# Mutating a minibinder against inositol monophosphatase

A histidine, able both to hydrogen-bond and to press its ring against nonpolar groups, sits amid a largely helical site on inositol monophosphatase from Pseudomonadota.

Target sequence: MAQPVTAILSRQGELAARARKFTKGANEASLLVGHVVSRALKTREGGAAEDIVVNAMVGDLDRMIEQMRSAHP

Starting 76-residue minibinder: SSMIRRFLVEMVENLQDAAGVDASAFIASLQNATADEEVEEAPDLKGLSHVDRTILKKVNKINRKLLVKIIEKAAS

This is the structural model for those sequences.
Amino acid sequence: MAQPVTAILSRQGELAARARKFTKGANEASLLVGHVVSRALKTREGGAAEDIVVNAMVGDLDRMIEQMRSAHP
Amino acid sequence: SSMIRRFLVEMVENLQDAAGVDASAFIASLQNATADEEVEEAPDLKGLSHVDRTILKKVNKINRKLLVKIIEKAAS
Repeated sequence: MAQPVTAILSRQGELAARARKFTKGANEASLLVGHVVSRALKTREGGAAEDIVVNAMVGDLDRMIEQMRSAHP
Repeated sequence: SSMIRRFLVEMVENLQDAAGVDASAFIASLQNATADEEVEEAPDLKGLSHVDRTILKKVNKINRKLLVKIIEKAAS
């Protein structure tokens, strides 16, 4: 279903803004957003509401930020 | 070792799966190239060195190609 791909890609800006709050540079933020988006594209399932998809990506982003901080204390 | 390198490899792997193509030779190249050189030349507080930025550019280039294929499949 084409709609989940569009929803995922259209939300990159919001994810980038959130990632910038918790990273020290644009490159780091870009890495996290790219990884979250790529995972969402790999696991995409039709029929999910855009809000549900976006909330899942935000949760995934937050987990990855924590993993990055734990690996480099 | 390098969390950033791991994230880059995972991004390519995710998109190769989504696009239905095999990029394993490219992934292996990234893993091997960054293991020896980046750690020695990366005294960056953010963890991104010149070598990391170069590899990020290469990864972004291949990810864009894979993304185009994903979009084309979704449109057809």

All structures and outcomes here are computed predictions, plausible but untested by experiment.

## Candidate 1: leucine 45 to asparagine, lysine 57 to leucine

What follows from mutating the binder's loop and helix 3?

Prediction: Predicted affinity is higher than for the start, which has no reliable docking arrangement. Neither new residue touches the target consistently, so contacts leave the gain unexplained. This becomes the running best.

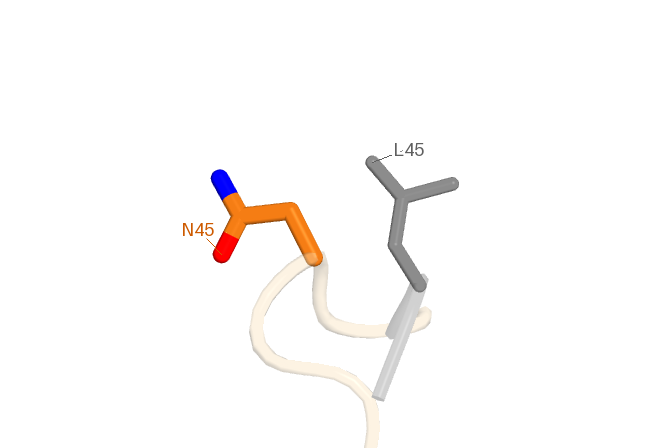
Leucine 45 to asparagine, with the old binder overlaid on the new pose; close-ups show old side chains gray, new ones orange and any target residues blue. In every panel, a dashed line is a polar contact in that particular model; the description keeps to bonds found in a majority of the models.

## Candidate 2: leucine 8 to tyrosine, glutamate 10 to isoleucine, asparagine 60 to aspartate

How do added bulk and a relocated charge fare?

Prediction: The candidate greatly underperforms the running best in silico. Previously, Leu8 touched target Leu31 and Glu10 hydrogen-bonded to target His35; now no dependable placement emerges. Crowding or the missing bond could be responsible.

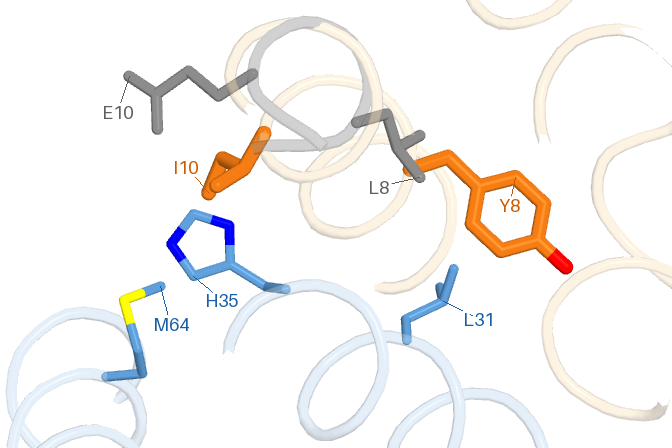
Leucine 8 to tyrosine and glutamate 10 to isoleucine, beside target Leu31 and His35.

## Candidate 3: phenylalanine 7 to alanine, glutamate 10 to glutamine, leucine 15 to tyrosine

What does reshaping helix 1 do?

Prediction: Predicted binding is far weaker, and docking becomes uncertain. Phe7 lay against target Leu31, Leu32, His35, Met64 and Met68. Alanine may leave that mostly hydrophobic patch uncovered, though the other mutations could contribute.

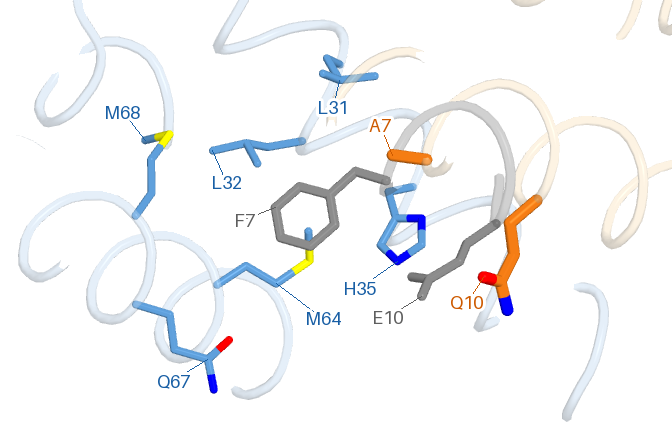
Phenylalanine 7 to alanine and glutamate 10 to glutamine, near target Leu31, His35 and Met64.

## Candidate 4: phenylalanine 7 to isoleucine, aspartate 17 to tyrosine

What if helix 1 loses one ring and gains another?

Prediction: This outperforms the running best in silico and replaces it. Ile7 still covers target Leu31, His35 and Met64, while Tyr17 touches target Lys42 without the former salt bridge. Isoleucine may fit the patch better, but its effect is not isolated.

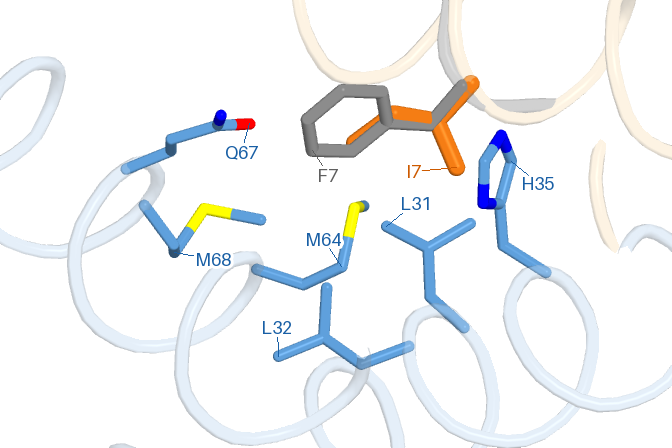
Phenylalanine 7 to isoleucine, facing target Leu31, His35 and Met64.

## Candidate 5: methionine 3 to isoleucine, methionine 11 to histidine, arginine 53 to glycine

How does replacing these flexible side chains play out?

Prediction: Predicted affinity is much lower, with no settled binding mode. Met11 rested against target Gly34, His35 and Ser38, where a polar ring may fit poorly. Gly53 also removes a side chain that met target Asn27 and could loosen helix 3.

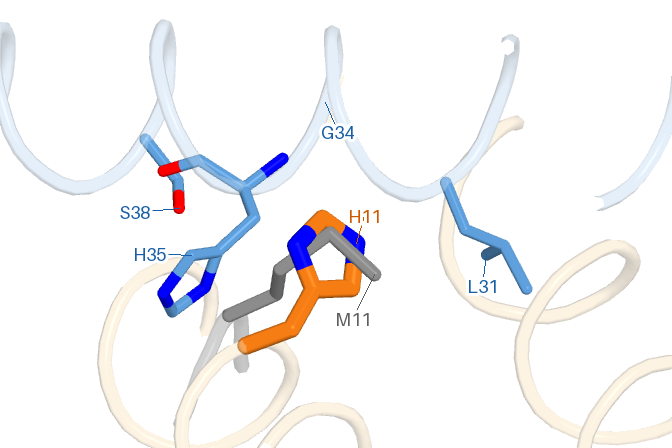
Methionine 11 to histidine, by target Gly34, His35 and Ser38.

## Candidate 6: isoleucine 4 to tyrosine, leucine 8 to alanine, tyrosine 17 to aspartate

Does redistributing bulk along helix 1 matter?

Prediction: Predicted binding is about the same. Tyr4 hydrogen-bonds to target Glu28 and Asp17 regains its salt bridge, while Ala8 largely withdraws from target Leu31. Candidate 4 remains the running best.

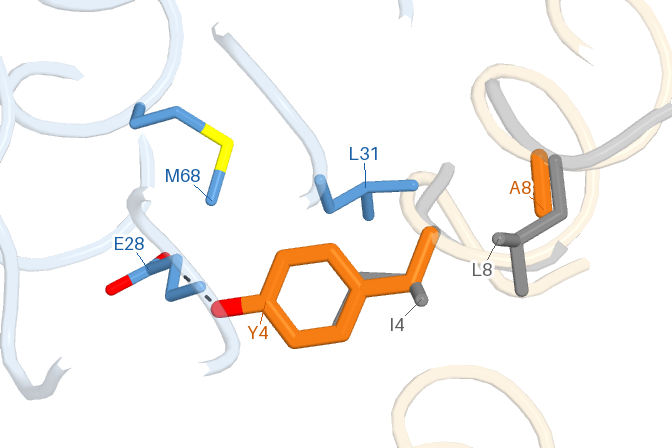
Isoleucine 4 to tyrosine and leucine 8 to alanine, with target Glu28, Leu31 and Met68.

## Candidate 7: leucine 8 to alanine, tyrosine 17 to aspartate, isoleucine 70 to valine

What happens when all three side chains shrink?

Prediction: Predicted affinity is higher, and all three mutations carry forward. Asp17 pairs with positively charged target Lys42. Binder Met11 and Leu56 meet target Leu31 as Ala8 recedes, and Val70 keeps target Leu41 but loses Val5. No single mutation can take the credit.

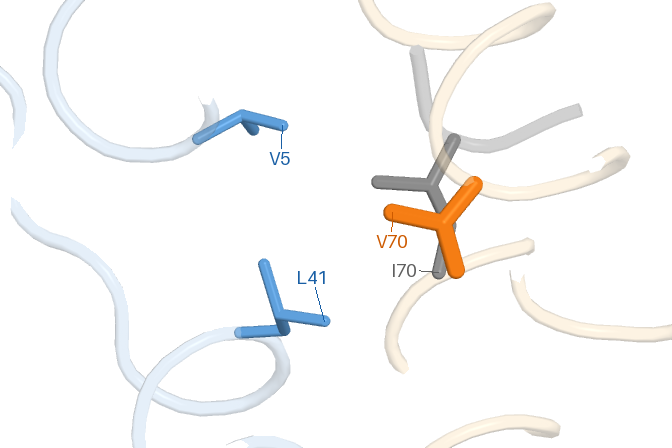
Isoleucine 70 to valine, near target Val5 and Leu41.

## Candidate 8: isoleucine 4 to tyrosine, glutamate 10 to aspartate

How does a ring combine with a shorter acid?

Prediction: The candidate ties with the running best in silico and is set aside. Tyr4 gains a hydrogen bond to target Glu28, while Asp10 touches target His35 without glutamate's bond. These changes may cancel.

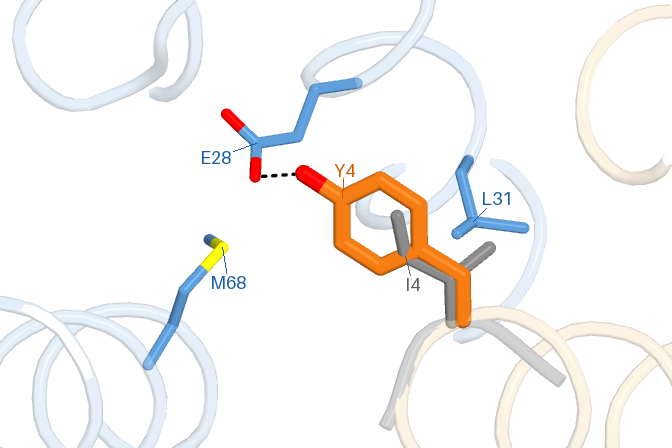
Isoleucine 4 to tyrosine, beside target Glu28, Leu31 and Met68.

## Candidate 9: valine 59 to alanine

What does trimming helix 3 here do?

Prediction: Predicted binding is stronger, giving a new running best. Either residue only grazes target Leu31, but binder Leu48 now reaches target Lys24, Leu56 meets target Glu28, and Asn60 hydrogen-bonds to the target backbone at Asn27. Small, helix-favoring alanine may help its neighbors settle.

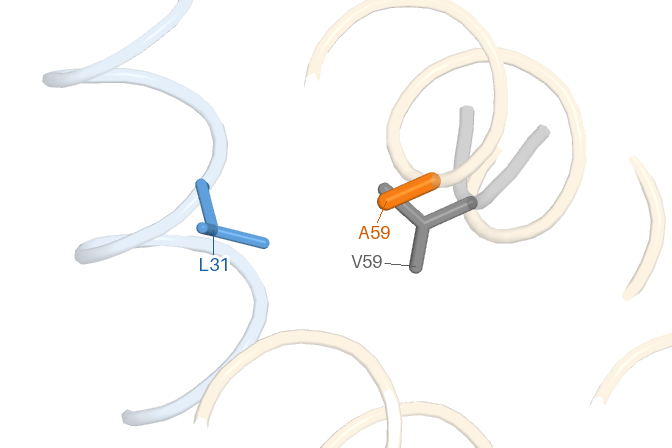
Valine 59 to alanine, next to target Leu31.

## Candidate 10: glutamate 10 to aspartate, asparagine 63 to alanine, leucine 67 to isoleucine

Do these modest mutations shift the balance?

Prediction: Predicted affinity is essentially unchanged, and none is kept. Asp10 retains the hydrogen bond to target His35 this time. Ala63 loses a marginal contact with target Gly34, and Ile67 leans on target Leu9.

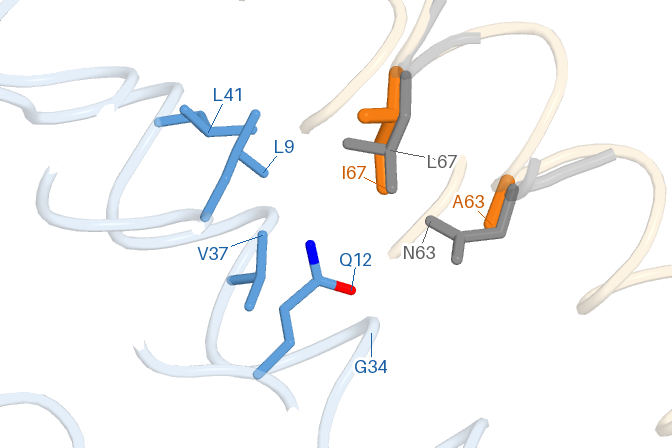
Leucine 67 to isoleucine and asparagine 63 to alanine, around target Leu9 and Gly34.

## Candidate 11: methionine 3 to isoleucine, leucine 56 to alanine

What comes of branching one side chain and shortening another?

Prediction: Performance in silico is level, so the running best stands. Ile3 preserves contacts with target Gln67, Met68 and Ala71. Ala56 loses target Glu28 and Leu31, perhaps offset by new contacts from binder Leu57 and Asn60.

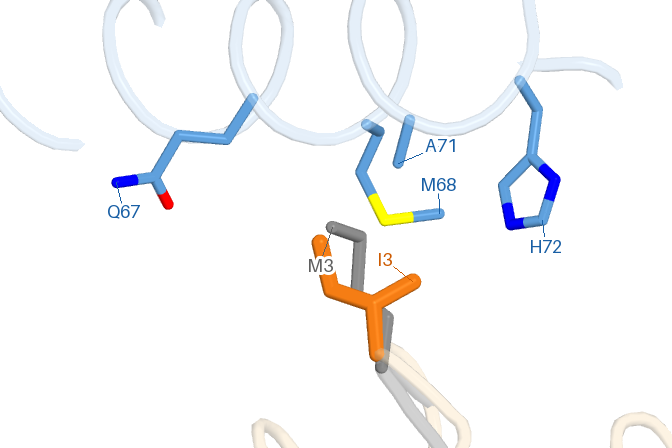
Methionine 3 to isoleucine, against target Gln67, Met68 and Ala71.

## Candidate 12: lysine 46 to alanine

Does this loop charge count?

Prediction: Predicted binding holds steady, and the mutation is not adopted. Both residues merely brush target Lys24, suggesting a peripheral position.

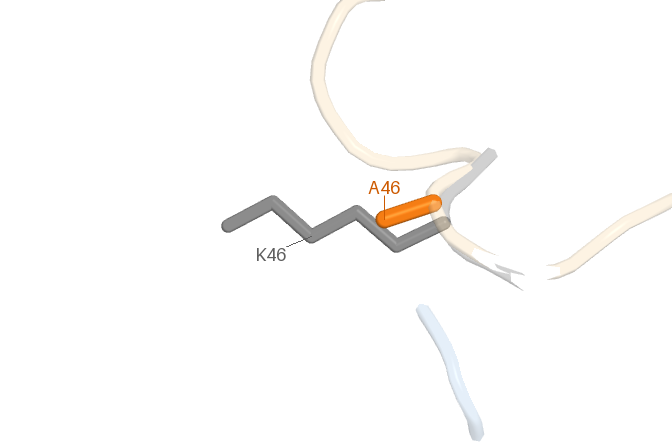
Lysine 46 to alanine, with no target residue near enough to draw.

## Candidate 13: aspartate 17 to glutamate, leucine 56 to arginine

How do longer, charged side chains fare?

Prediction: Predicted affinity is lower. Glu17 touches target Lys42 but loses the salt bridge. Arg56 keeps leucine's partners while bringing charge near hydrophobic target Leu31, and binder Asn60 loses its bond to the target backbone. Either mutation could be responsible.

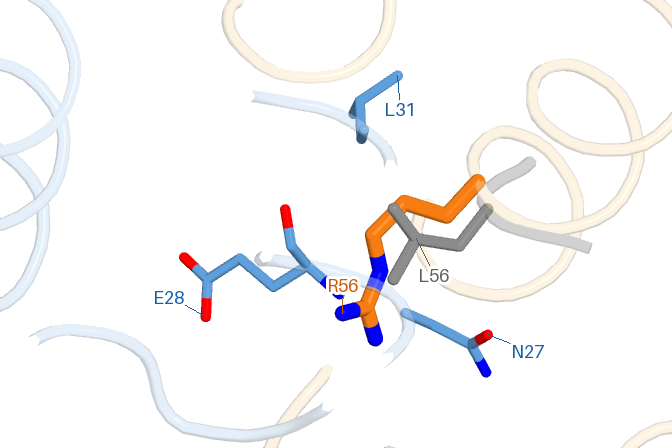
Leucine 56 to arginine, alongside target Asn27, Glu28 and Leu31.

## Candidate 14: alanine 42 to glutamine, leucine 57 to histidine

What do polar groups near target Asn27 change?

Prediction: The candidate roughly matches the running best in silico and is not retained. Gln42 turns a faint contact with target Asn27 into a hydrogen bond, while His57 finds no lasting partner. The bond may merely replace one with water.

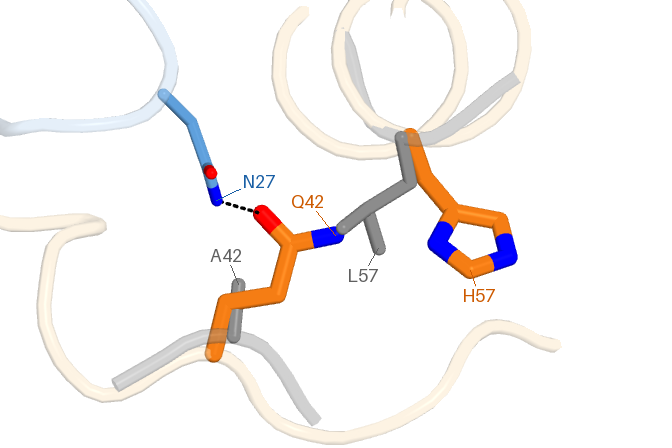
Alanine 42 to glutamine and leucine 57 to histidine, around target Asn27.

## Candidate 15: isoleucine 4 to tyrosine, asparagine 45 to leucine

What if tyrosine accompanies the original loop leucine?

Prediction: Predicted affinity stays similar, leaving the running best in place. Tyr4 trades target Met68 for Leu31 and a hydrogen bond to Glu28, and Leu45 meets target Asn27. Contacts lost by binder Met3, Met11 and Leu56 may offset these gains.

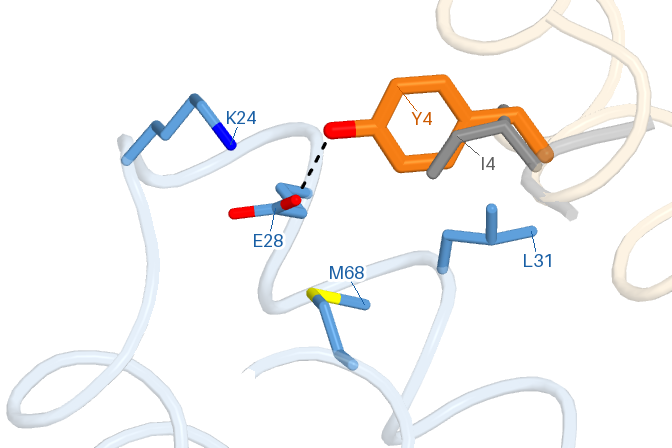
Isoleucine 4 to tyrosine, among target Glu28, Leu31 and Met68.

## Candidate 16: asparagine 14 to threonine, asparagine 63 to threonine

How do hydroxyls compare with amides?

Prediction: The pair underperforms in silico. Thr14 still touches target Ser38, Arg39 and Lys42 but lacks asparagine's hydrogen bond to Ser38. That loss seems the likelier cause, since position 63 tolerates alanine in candidate 10.

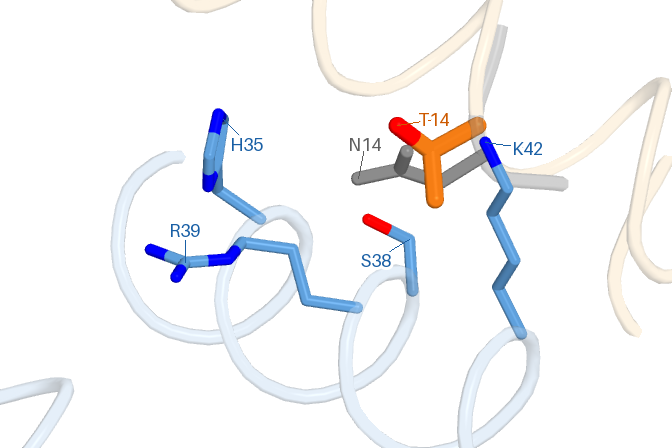
Asparagine 14 to threonine, facing target Ser38, Arg39 and Lys42.

## Candidate 17: asparagine 60 to phenylalanine

What happens when a ring replaces an amide?

Prediction: Predicted binding is comparable, and asparagine stays. Phe60 exchanges the backbone hydrogen bond for contact with target Asn27, Ser30 and Leu31, while some contacts elsewhere lapse, apparently an even trade.

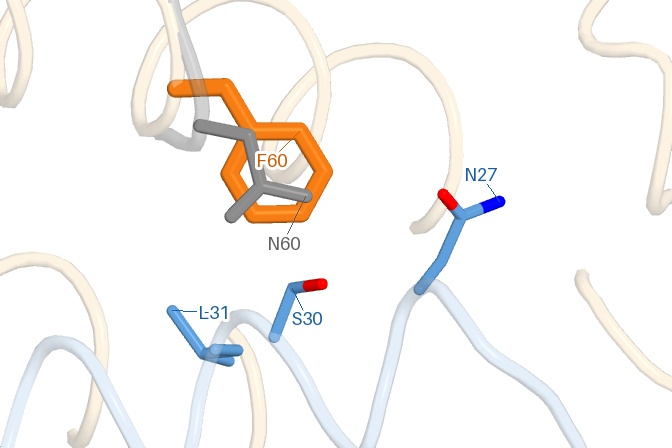
Asparagine 60 to phenylalanine, beside target Asn27, Ser30 and Leu31.

## The resulting design

Candidate 9 is the overall best, far outperforming the start in silico. It carries Ile7, Ala8, Asn45, Leu57, Ala59 and Val70, and its interface is modelled with confidence.

Final sequence: SSMIRRIAVEMVENLQDAAGVDASAFIASLQNATADEEVEEAPDNKGLSHVDRTILLKANKINRKLLVKVIEKAAS

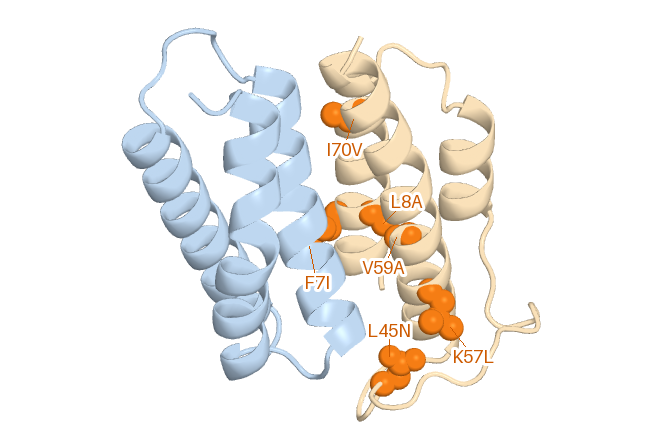
The final complex, with the target pale blue, the binder pale orange and side chains that differ from the start as orange spheres.

## What this target wants

The predictions favor a binder whose helix 1 presents nonpolar side chains at positions 3, 7 and 11, covering the target patch around Leu31, His35, Met64 and Met68. Polar partners complete that face: an acid at 10 for target His35, asparagine at 14 for target Ser38, and aspartate at 17 for target Lys42, although tyrosine also serves there.

On helix 3, they favor alanine over valine at 59, the only gain traced to a single mutation. Binder Leu56 and Asn60 meet the target around Asn27 but tolerate some substitution, while nonpolar Val70, Ile71 and Ala74 cover target Leu41, Leu9 and Val5.

Choices to avoid, each inferred from combined mutations, include alanine at 7, tyrosine at 8 or 15, an uncharged residue at 10, histidine at 11, threonine at 14, glycine at 53, and glutamate at 17 with arginine at 56. Extra hydrogen bonds from positions 4 and 42 bring no evident predicted gain.